# Fitting a helical minibinder to a STAS/SEC14 domain

A phenylalanine projecting from a helix was the landmark of this site on a STAS/SEC14 domain-containing protein from Anaerolineae. It sat between the first two helices of a 67-residue minibinder, at one end of a largely hydrophobic surface bordered by arginines. Every structure and outcome described here was predicted by a model, and none was checked by experiment.

Target sequence: MPMTPRWYNDEKTVYIFHFTENGLRDWDEYRQKIAIGMQEISQVDHPIVMLFDPLYRAMPSGNPLPHLRYAFAAKPDHVVAAISIVHNRFAIASMNWIKRLGFYTWFHMVDSYEEAQQIIDDVLEDTKLPSN

Starting binder sequence: QSLSDLSDEDVALAAFLKVVKLASEMDYEEAEDEVERELDRYEEELKNRPSFRKRMRRRRRRRRRRR

Here is the predicted structure of the unmutated complex.
Amino acid sequence: MPMTPRWYNDEKTVYIFHFTENGLRDWDEYRQKIAIGMQEISQVDHPIVMLFDPLYRAMPSGNPLPHLRYAFAAKPDHVVAAISIVHNRFAIASMNWIKRLGFYTWFHMVDSYEEAQQIIDDVLEDTKLPSN
Amino acid sequence: QSLSDLSDEDVALAAFLKVVKLASEMDYEEAEDEVERELDRYEEELKNRPSFRKRMRRRRRRRRRRR
Repeated sequence: MPMTPRWYNDEKTVYIFHFTENGLRDWDEYRQKIAIGMQEISQVDHPIVMLFDPLYRAMPSGNPLPHLRYAFAAKPDHVVAAISIVHNRFAIASMNWIKRLGFYTWFHMVDSYEEAQQIIDDVLEDTKLPSN
Repeated sequence: QSLSDLSDEDVALAAFLKVVKLASEMDYEEAEDEVERELDRYEEELKNRPSFRKRMRRRRRRRRRRR
């Protein structure tokens, strides 16, 4: 079954981008899926988390930077965090290194849905009500 | 492409993308040494930039926030 961007839960607080197990086929597919998802995310105005299940194998040919910048620029303000699930300790470590430099602090890389759910729960709870 | 043409943020992202690419092309045991070398290279590039040094000084001062 081809994977499409969709709401992950009935409450529409988590939106998931799935990619095929063969990875991204080309950068046009990536941008197209991002555009679909951002349009649907823009139909709500409450805080949400984006969830990415990118394939850990290979990226398409060509320079990825303009396409990643497109996705980052398209992010609506009510997206309070994004989480990518990867099975690659080097990718996780390098993103943590980037975040220690102060870049992309809203972005998380984890190696399981369990850890992703923990972050989702924490982030969304923080947005609901001020502490008493 | 020369790293000197990229913003500090883009250098950091380029480092991440290089690491992801290396990890997809090599066995994990082989990749560990190469990934370390690449991250060291990108870190050295950033540390030699006046803009980056200024940014890191400001982040340290902000963490010490006075009332």

The landmark was the target's Phe90. Binder helix 1 ran from there past the target's Met95 and Ile98 toward Phe103 and Tyr104, while helix 2 reached Trp97 and helix 3 met the region around Leu101. Each step made one or two replacements in the best design so far, called the reference.

## Helix 2 around the target's Phe90

Step 1 combined Tyr28Ser and Ala31Trp, and predicted binding was much weaker. In binder helix 2, Tyr28 had rested against the target's Arg89 and Phe90, and Ala31 against Phe90. Neither new residue held a steady contact, although binder Phe16 picked up the target's Ser94. Tryptophan may have been too bulky for an alanine's place, but the two effects could not be separated.

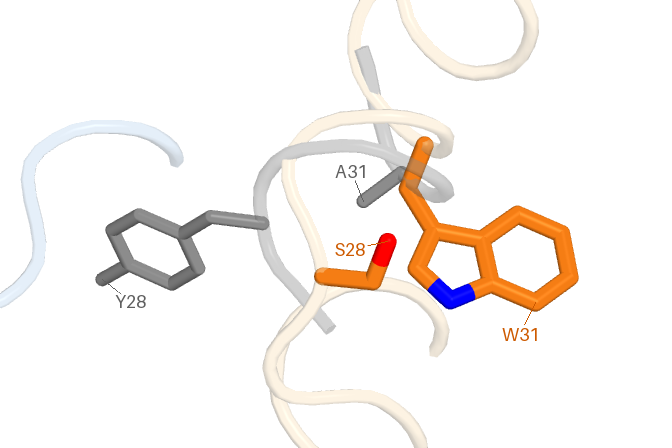
Tyr28Ser and Ala31Trp, with the old binder laid onto the new pose and no target residue near enough to draw; close-ups show old side chains in gray, new ones in orange and target residues in blue. Each close-up shows one of several predicted models, with close polar atoms joined by dashes; the description keeps to bonds found in a majority of the models.

Step 2, Val35Ile, left predicted binding about the same. Both side chains lay against the target's Phe90 from helix 2. Isoleucine is a valine with one more carbon, and that carbon found no new partner. The starting design remained the reference.

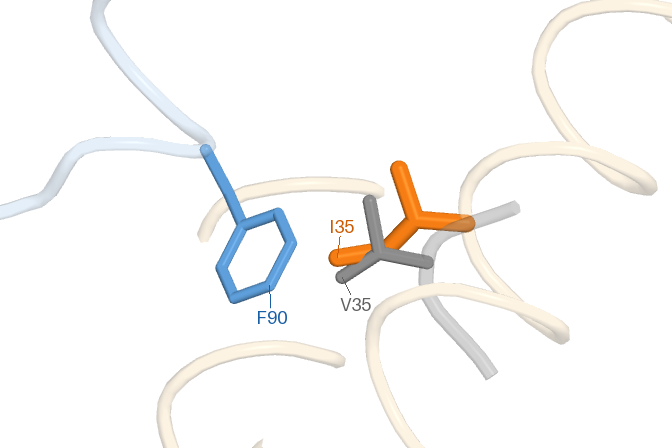
Val35Ile beside the target's Phe90.

## The hydrophobic face and its Phe90 end

With Leu13Tyr in step 3, the design became less likely to bind, by the model. Leu13, in binder helix 1, had touched the target's Leu65, Leu68 and Phe72. Tyrosine kept Leu65 and Phe72 and reached Arg69 and Tyr104, but lost Leu68. Its hydroxyl, which gained no hydrogen bond to the target, may have been a poor fit in this oily patch.

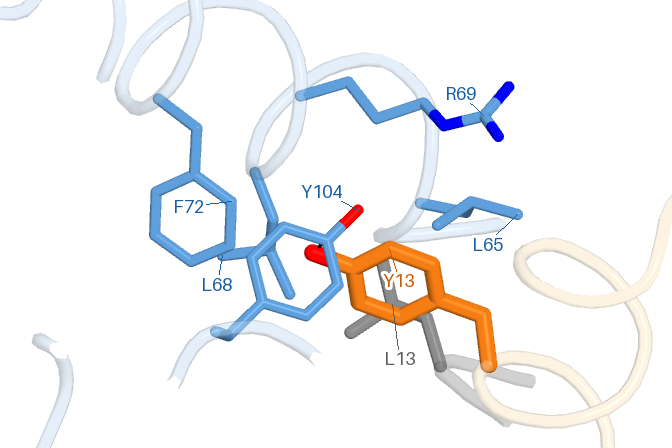
Leu13Tyr among the target's Leu65, Leu68, Arg69, Phe72 and Tyr104.

Step 4 paired Glu9Gln with Ala23His, both in helix 1, and weakened predicted binding. Glutamine preserved the glutamate's contacts with the target's Phe103 and Tyr104, including a hydrogen bond to Tyr104. Histidine stayed on Phe90 and added Asn88. The contacts did not explain the decline, which could have come from the lost charge, the added bulk or both.

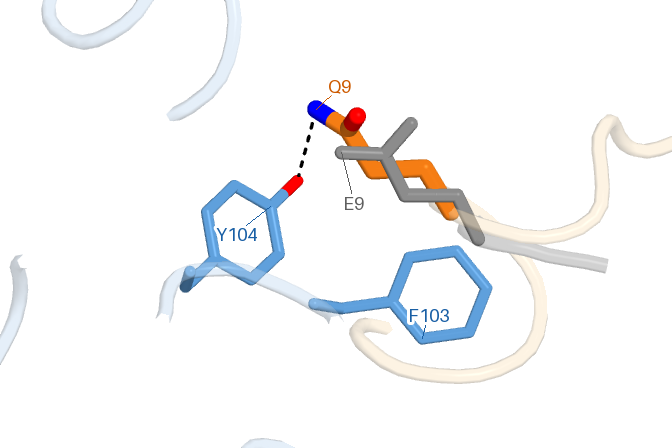
Glu9Gln beside the target's Phe103 and Tyr104.

Ala31Val, in step 5, made no real difference to predicted binding. Like alanine, valine sat against the target's Phe90. This helix 2 position apparently had room for a small branched side chain, though it gained nothing from one.

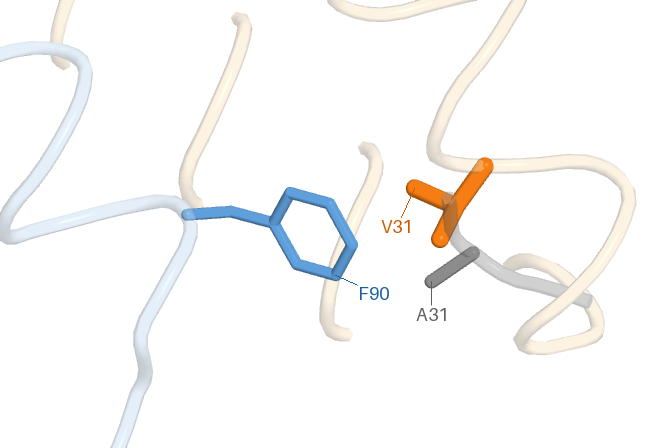
Ala31Val next to the target's Phe90.

## Helix 1 at the center of the site

Step 6 brought Ala12Phe and Phe16Leu together, and the model rated the design far less likely to bind. Binder Ala12 had faced the target's Ile98 and Phe103, while Phe16, one turn along, occupied a pocket of Ala91, Met95, Ile98 and Met109. The variant could not be placed reliably, so its contacts were unknown. Crowding at position 12 and poorer filling at position 16 were both plausible causes.

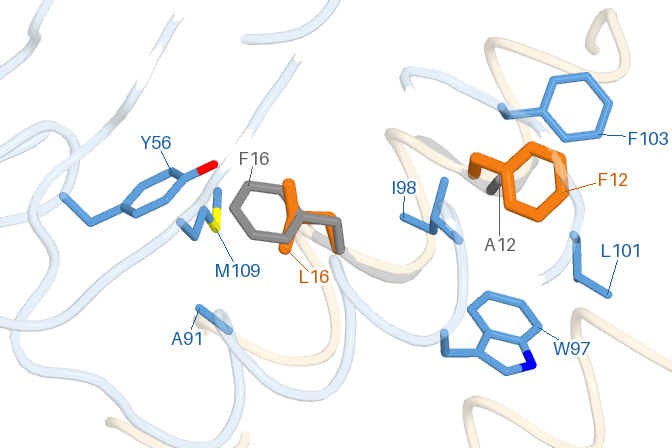
Phe16Leu and Ala12Phe with the target's Tyr56, Ala91, Trp97, Ile98, Leu101, Phe103 and Met109.

In step 7, Phe16His strengthened predicted binding. Histidine kept the phenylalanine's contacts with the target's Ala91, Met95, Ile98 and Met109, and it also lay against Tyr56 and formed hydrogen bonds to Tyr56 and Ser94. The likely reason was that this mostly hydrophobic pocket had hydroxyl groups in its wall. An imidazole ring offers both a flat packing surface and nitrogens to pair with such groups, whereas a phenyl ring offers only the surface. The His16 design became the reference.

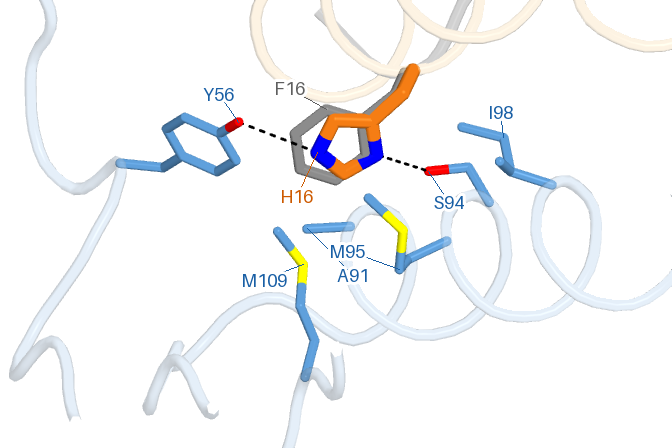
Phe16His among the target's Tyr56, Ala91, Ser94, Met95, Ile98 and Met109.

## The flanks at the target's Leu101 and Leu65

Predicted binding held level after Arg59Met in step 8. The arginine, in binder helix 3, had donated a hydrogen bond to the backbone of the target's Arg100. Methionine could not do that and settled against Leu101 instead. A polar contact at the edge seemed to have been traded for a nonpolar one of similar worth.

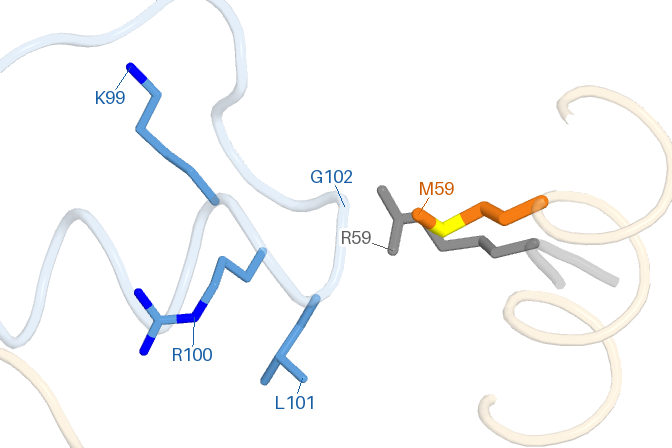
Arg59Met near the target's Lys99, Arg100, Leu101 and Gly102.

Step 9 introduced Leu17Tyr and gave weaker predicted binding. From helix 1, leucine had nestled among the target's Tyr56, Pro64, Leu65 and Leu68, but tyrosine retained only Pro64. Binder Leu6 also lost the target's Leu65, and binder Glu9 lost a salt bridge to Arg69 that was present in the reference. The long, rigid ring probably could not enter a hollow that suited leucine.

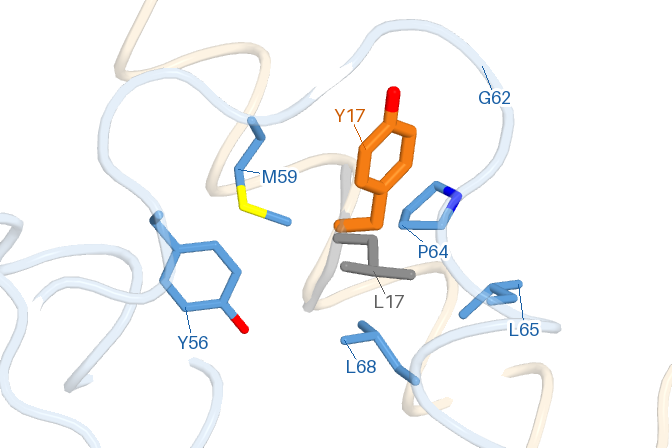
Leu17Tyr with the target's Tyr56, Met59, Gly62, Pro64, Leu65 and Leu68.

Leu6Gln, in step 10, made the design less likely to bind, by the model. Leu6, in the loop before helix 1, had leaned on the target's Leu65, which glutamine only grazed. Elsewhere, binder Asp8 and Phe52 gained the target's Phe103, and Glu9 gained a backbone hydrogen bond with Tyr104 while losing its salt bridge. Binder Tyr28 lost a hydrogen bond to the target's His87 backbone, and binder Leu46 left Trp97. Amid these shifts, the simplest inference was that Leu65 needed nonpolar cover.

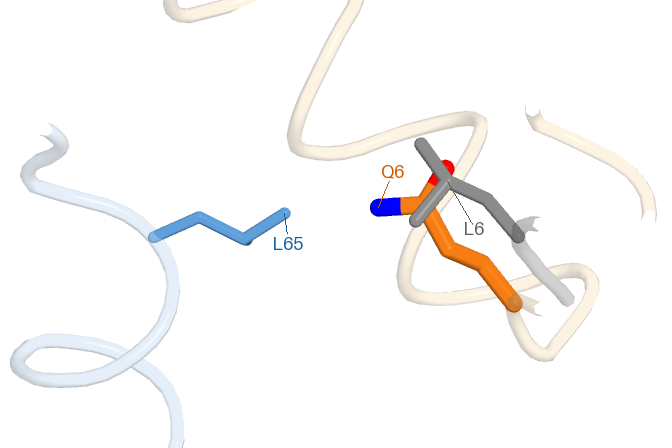
Leu6Gln beside the target's Leu65.

## Around the target's aromatic side chains

Step 11 combined Glu9Lys with Leu13Phe, and predicted binding was essentially unchanged. Lysine still lay along the target's Phe103 and Tyr104, but the charge reversal removed the salt bridge to Arg69. Leu13 touched the target's Leu65 and Tyr104 in this reference, and phenylalanine added Leu68, Phe72 and Met95. The Tyr28 hydrogen bond and the Leu46 contact were lost here too. The pair alone could not show whether the replacements offset each other or were both neutral.

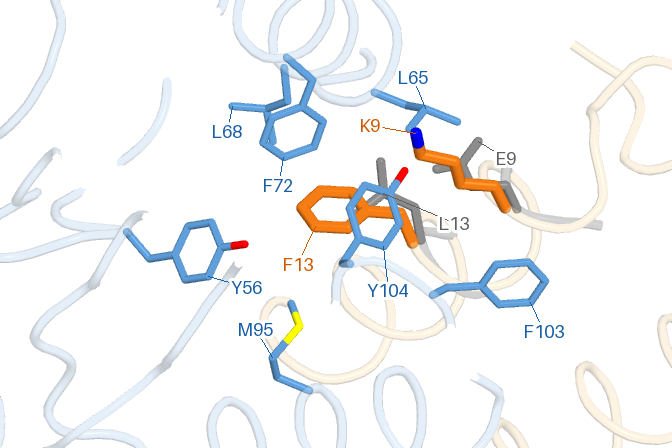
Leu13Phe and Glu9Lys with the target's Tyr56, Leu65, Leu68, Phe72, Met95, Phe103 and Tyr104.

After Glu43Arg in step 12, the model found the design about as likely to bind as the reference. Both side chains lay against the target's Trp97 from helix 2, although binder His16 and Leu17 no longer packed against Tyr56. Glutamate and arginine each have a hydrocarbon stem that can rest on an indole ring, which may explain why the sign of the charge mattered little.

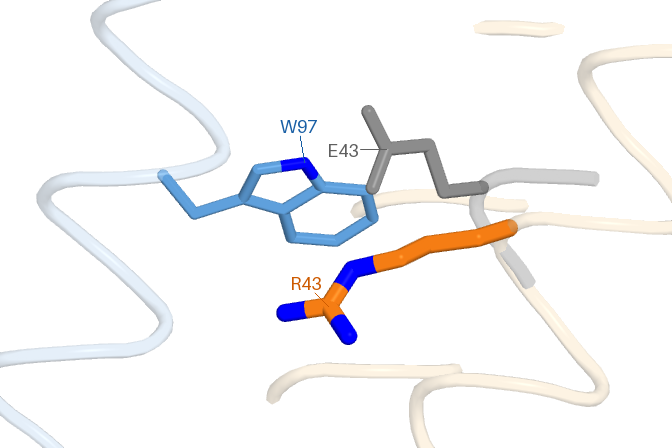
Glu43Arg against the target's Trp97.

Step 13, Tyr28Thr, also had little effect on predicted binding. Tyrosine had hydrogen-bonded to the target's His87 backbone and covered Asn88, Arg89 and Phe90, whereas threonine merely brushed the last two. Binder Asp8 and Phe52 gained the target's Phe103, and Leu46 left Trp97. The large ring at position 28 thus seemed dispensable. That cast suspicion on Ala31Trp in step 1, though serine had never been tried alone.

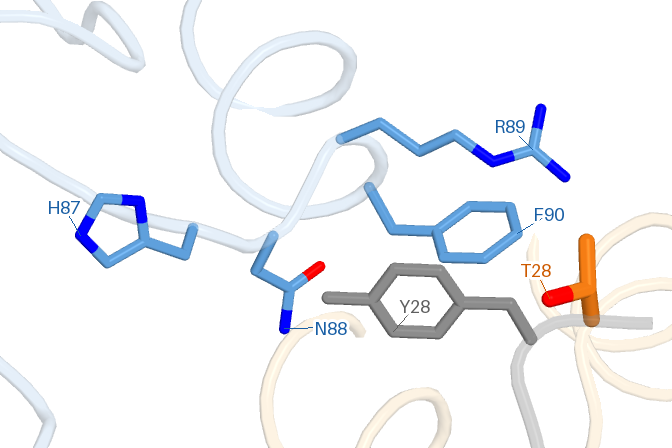
Tyr28Thr near the target's His87, Asn88, Arg89 and Phe90.

Leu13Phe came alone in step 14 and left predicted binding where it was. The ring again kept the target's Leu65 and Tyr104 and added Leu68, Phe72 and Met95, so a wider footprint did not guarantee a gain. The result suggested that Glu9Lys had been roughly neutral as well. It also pointed to the hydroxyl, more than the ring, as the trouble with Tyr13, although that variant was made in an earlier reference.

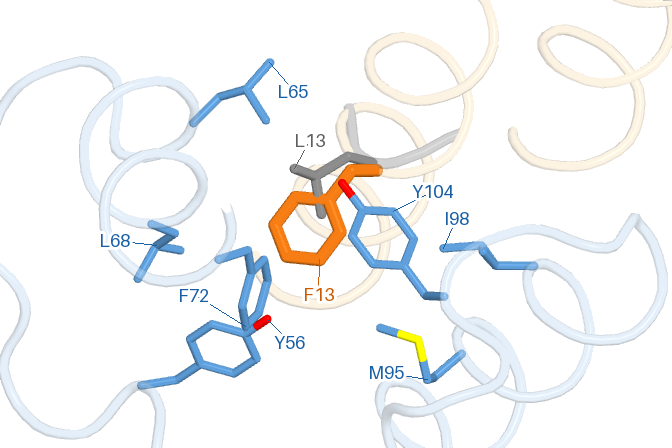
Leu13Phe among the target's Tyr56, Leu65, Leu68, Phe72, Met95, Ile98 and Tyr104.

## The two ends of the interface

Predicted binding weakened with Phe52Gln in step 15. The phenylalanine, in binder helix 3, had covered the target's Leu101, and glutamine made no lasting contact. Binder Asp8 gained the target's Phe103, while the Glu9 salt bridge, the Tyr28 hydrogen bond and the Leu46 contact disappeared. Those same losses had been tolerated in step 11, so the missing hydrophobic cover on Leu101 was the likelier cause.

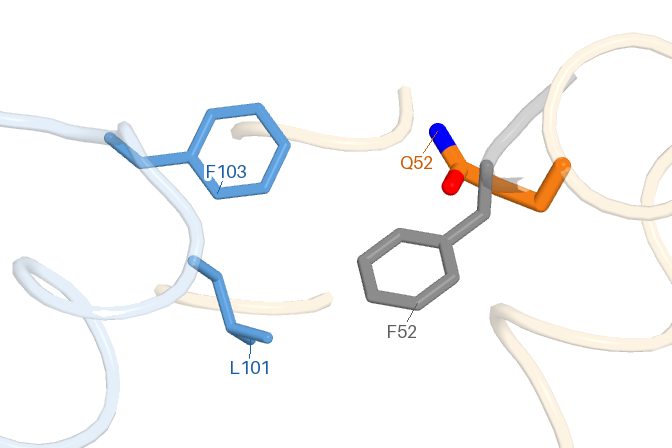
Phe52Gln near the target's Leu101 and Phe103.

Step 16 made the replacement Ala23Tyr, and predicted binding was far weaker. Tyrosine kept the alanine's contact with the target's Phe90 and added Asn88, as histidine had in step 4. Binder Asp8 and Phe52 gained Phe103, but Leu6 lost Leu65, Tyr28 lost its hydrogen bond and Leu46 left Trp97. Both designs with a ring at position 23 had now fared poorly, suggesting that helix 1 needed a small residue there to sit close to Phe90.

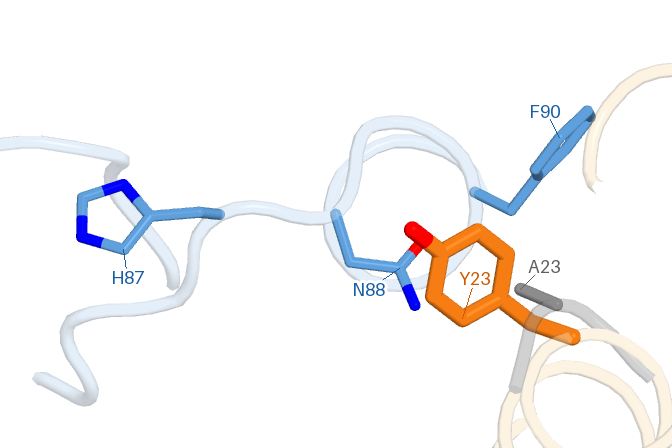
Ala23Tyr beside the target's His87, Asn88 and Phe90.

Step 17 joined Ala12Val to Tyr28Asp and made the design more likely to bind, by the model. Valine kept the alanine's contacts with the target's Ile98 and Phe103 and extended to Trp97 and Tyr104. Aspartate gave up the target's His87 and Asn88 but stayed on Phe90 and formed a salt bridge with Arg89. Binder Asp8 and Phe52 gained Phe103, while Glu9 lost its salt bridge, Val20 left Ala91 and Leu46 left Trp97. Snugger filling at position 12 and charge pairing at position 28 were both reasonable explanations, and neither was isolated. This design became the reference, carrying both replacements along with His16.

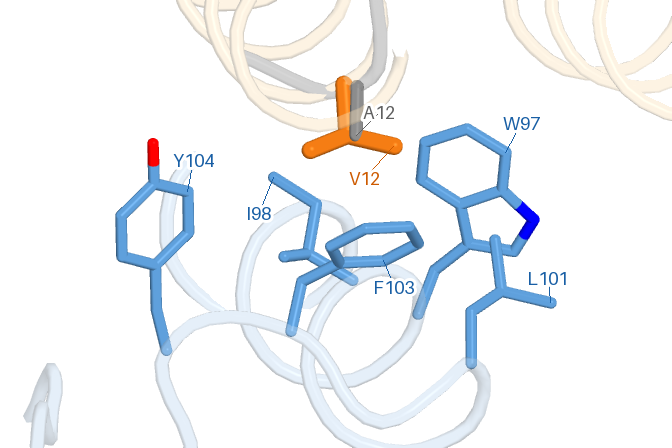
Ala12Val among the target's Trp97, Ile98, Leu101, Phe103 and Tyr104.

With Asp8Pro in step 18, predicted binding hardly moved. Proline touched the target's Phe103, as aspartate had. Position 8 lay at the start of helix 1, where a proline is usually easier to accommodate than in mid-helix. The reference kept its aspartate.

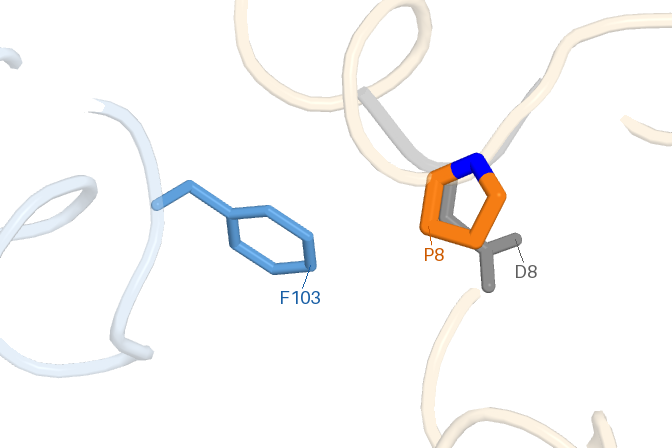
Asp8Pro beside the target's Phe103.

## The complex as a whole

The best design was the one from step 17, differing from the start by Ala12Val, Phe16His and Tyr28Asp. Its predicted binding was much stronger than that of the starting binder, and its interface was modelled with confidence.

Final binder sequence: QSLSDLSDEDVVLAAHLKVVKLASEMDDEEAEDEVERELDRYEEELKNRPSFRKRMRRRRRRRRRRR

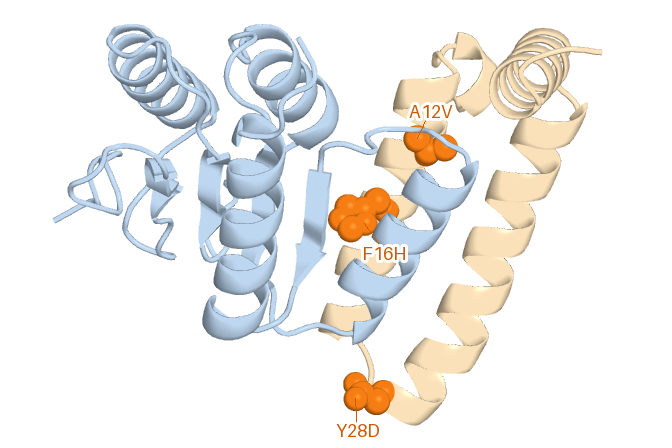
The whole final complex, with the target in pale blue, the binder in pale orange and the side chains that differ from the start as orange spheres.

The predictions favored a binder whose first helix carried the center of the interface. The clearest preference was for histidine at binder position 16, filling the pocket by the target's Met95 and Ile98 while hydrogen-bonding to Tyr56 and Ser94. Around it, they favored nonpolar side chains: leucine at binder positions 6 and 17 and leucine or phenylalanine at 13 for the target's Leu65 patch, and phenylalanine at 52 for Leu101.

The target's Phe90 was best surrounded by compact binder residues, with alanine at 23, alanine or valine at 31, and valine or isoleucine at 35. Valine at 12, near the target's Ile98 and Phe103, and aspartate at 28, facing Arg89, were favored as a pair. Binder positions 8, 9, 43 and 59 appeared tolerant of changes in charge.

The predictions argued against tyrosine at binder positions 13, 17 and 23, and against glutamine in place of the hydrophobic residues at 6 and 52. Large rings at 12 and 31 were also suspect, though each was seen only alongside another replacement.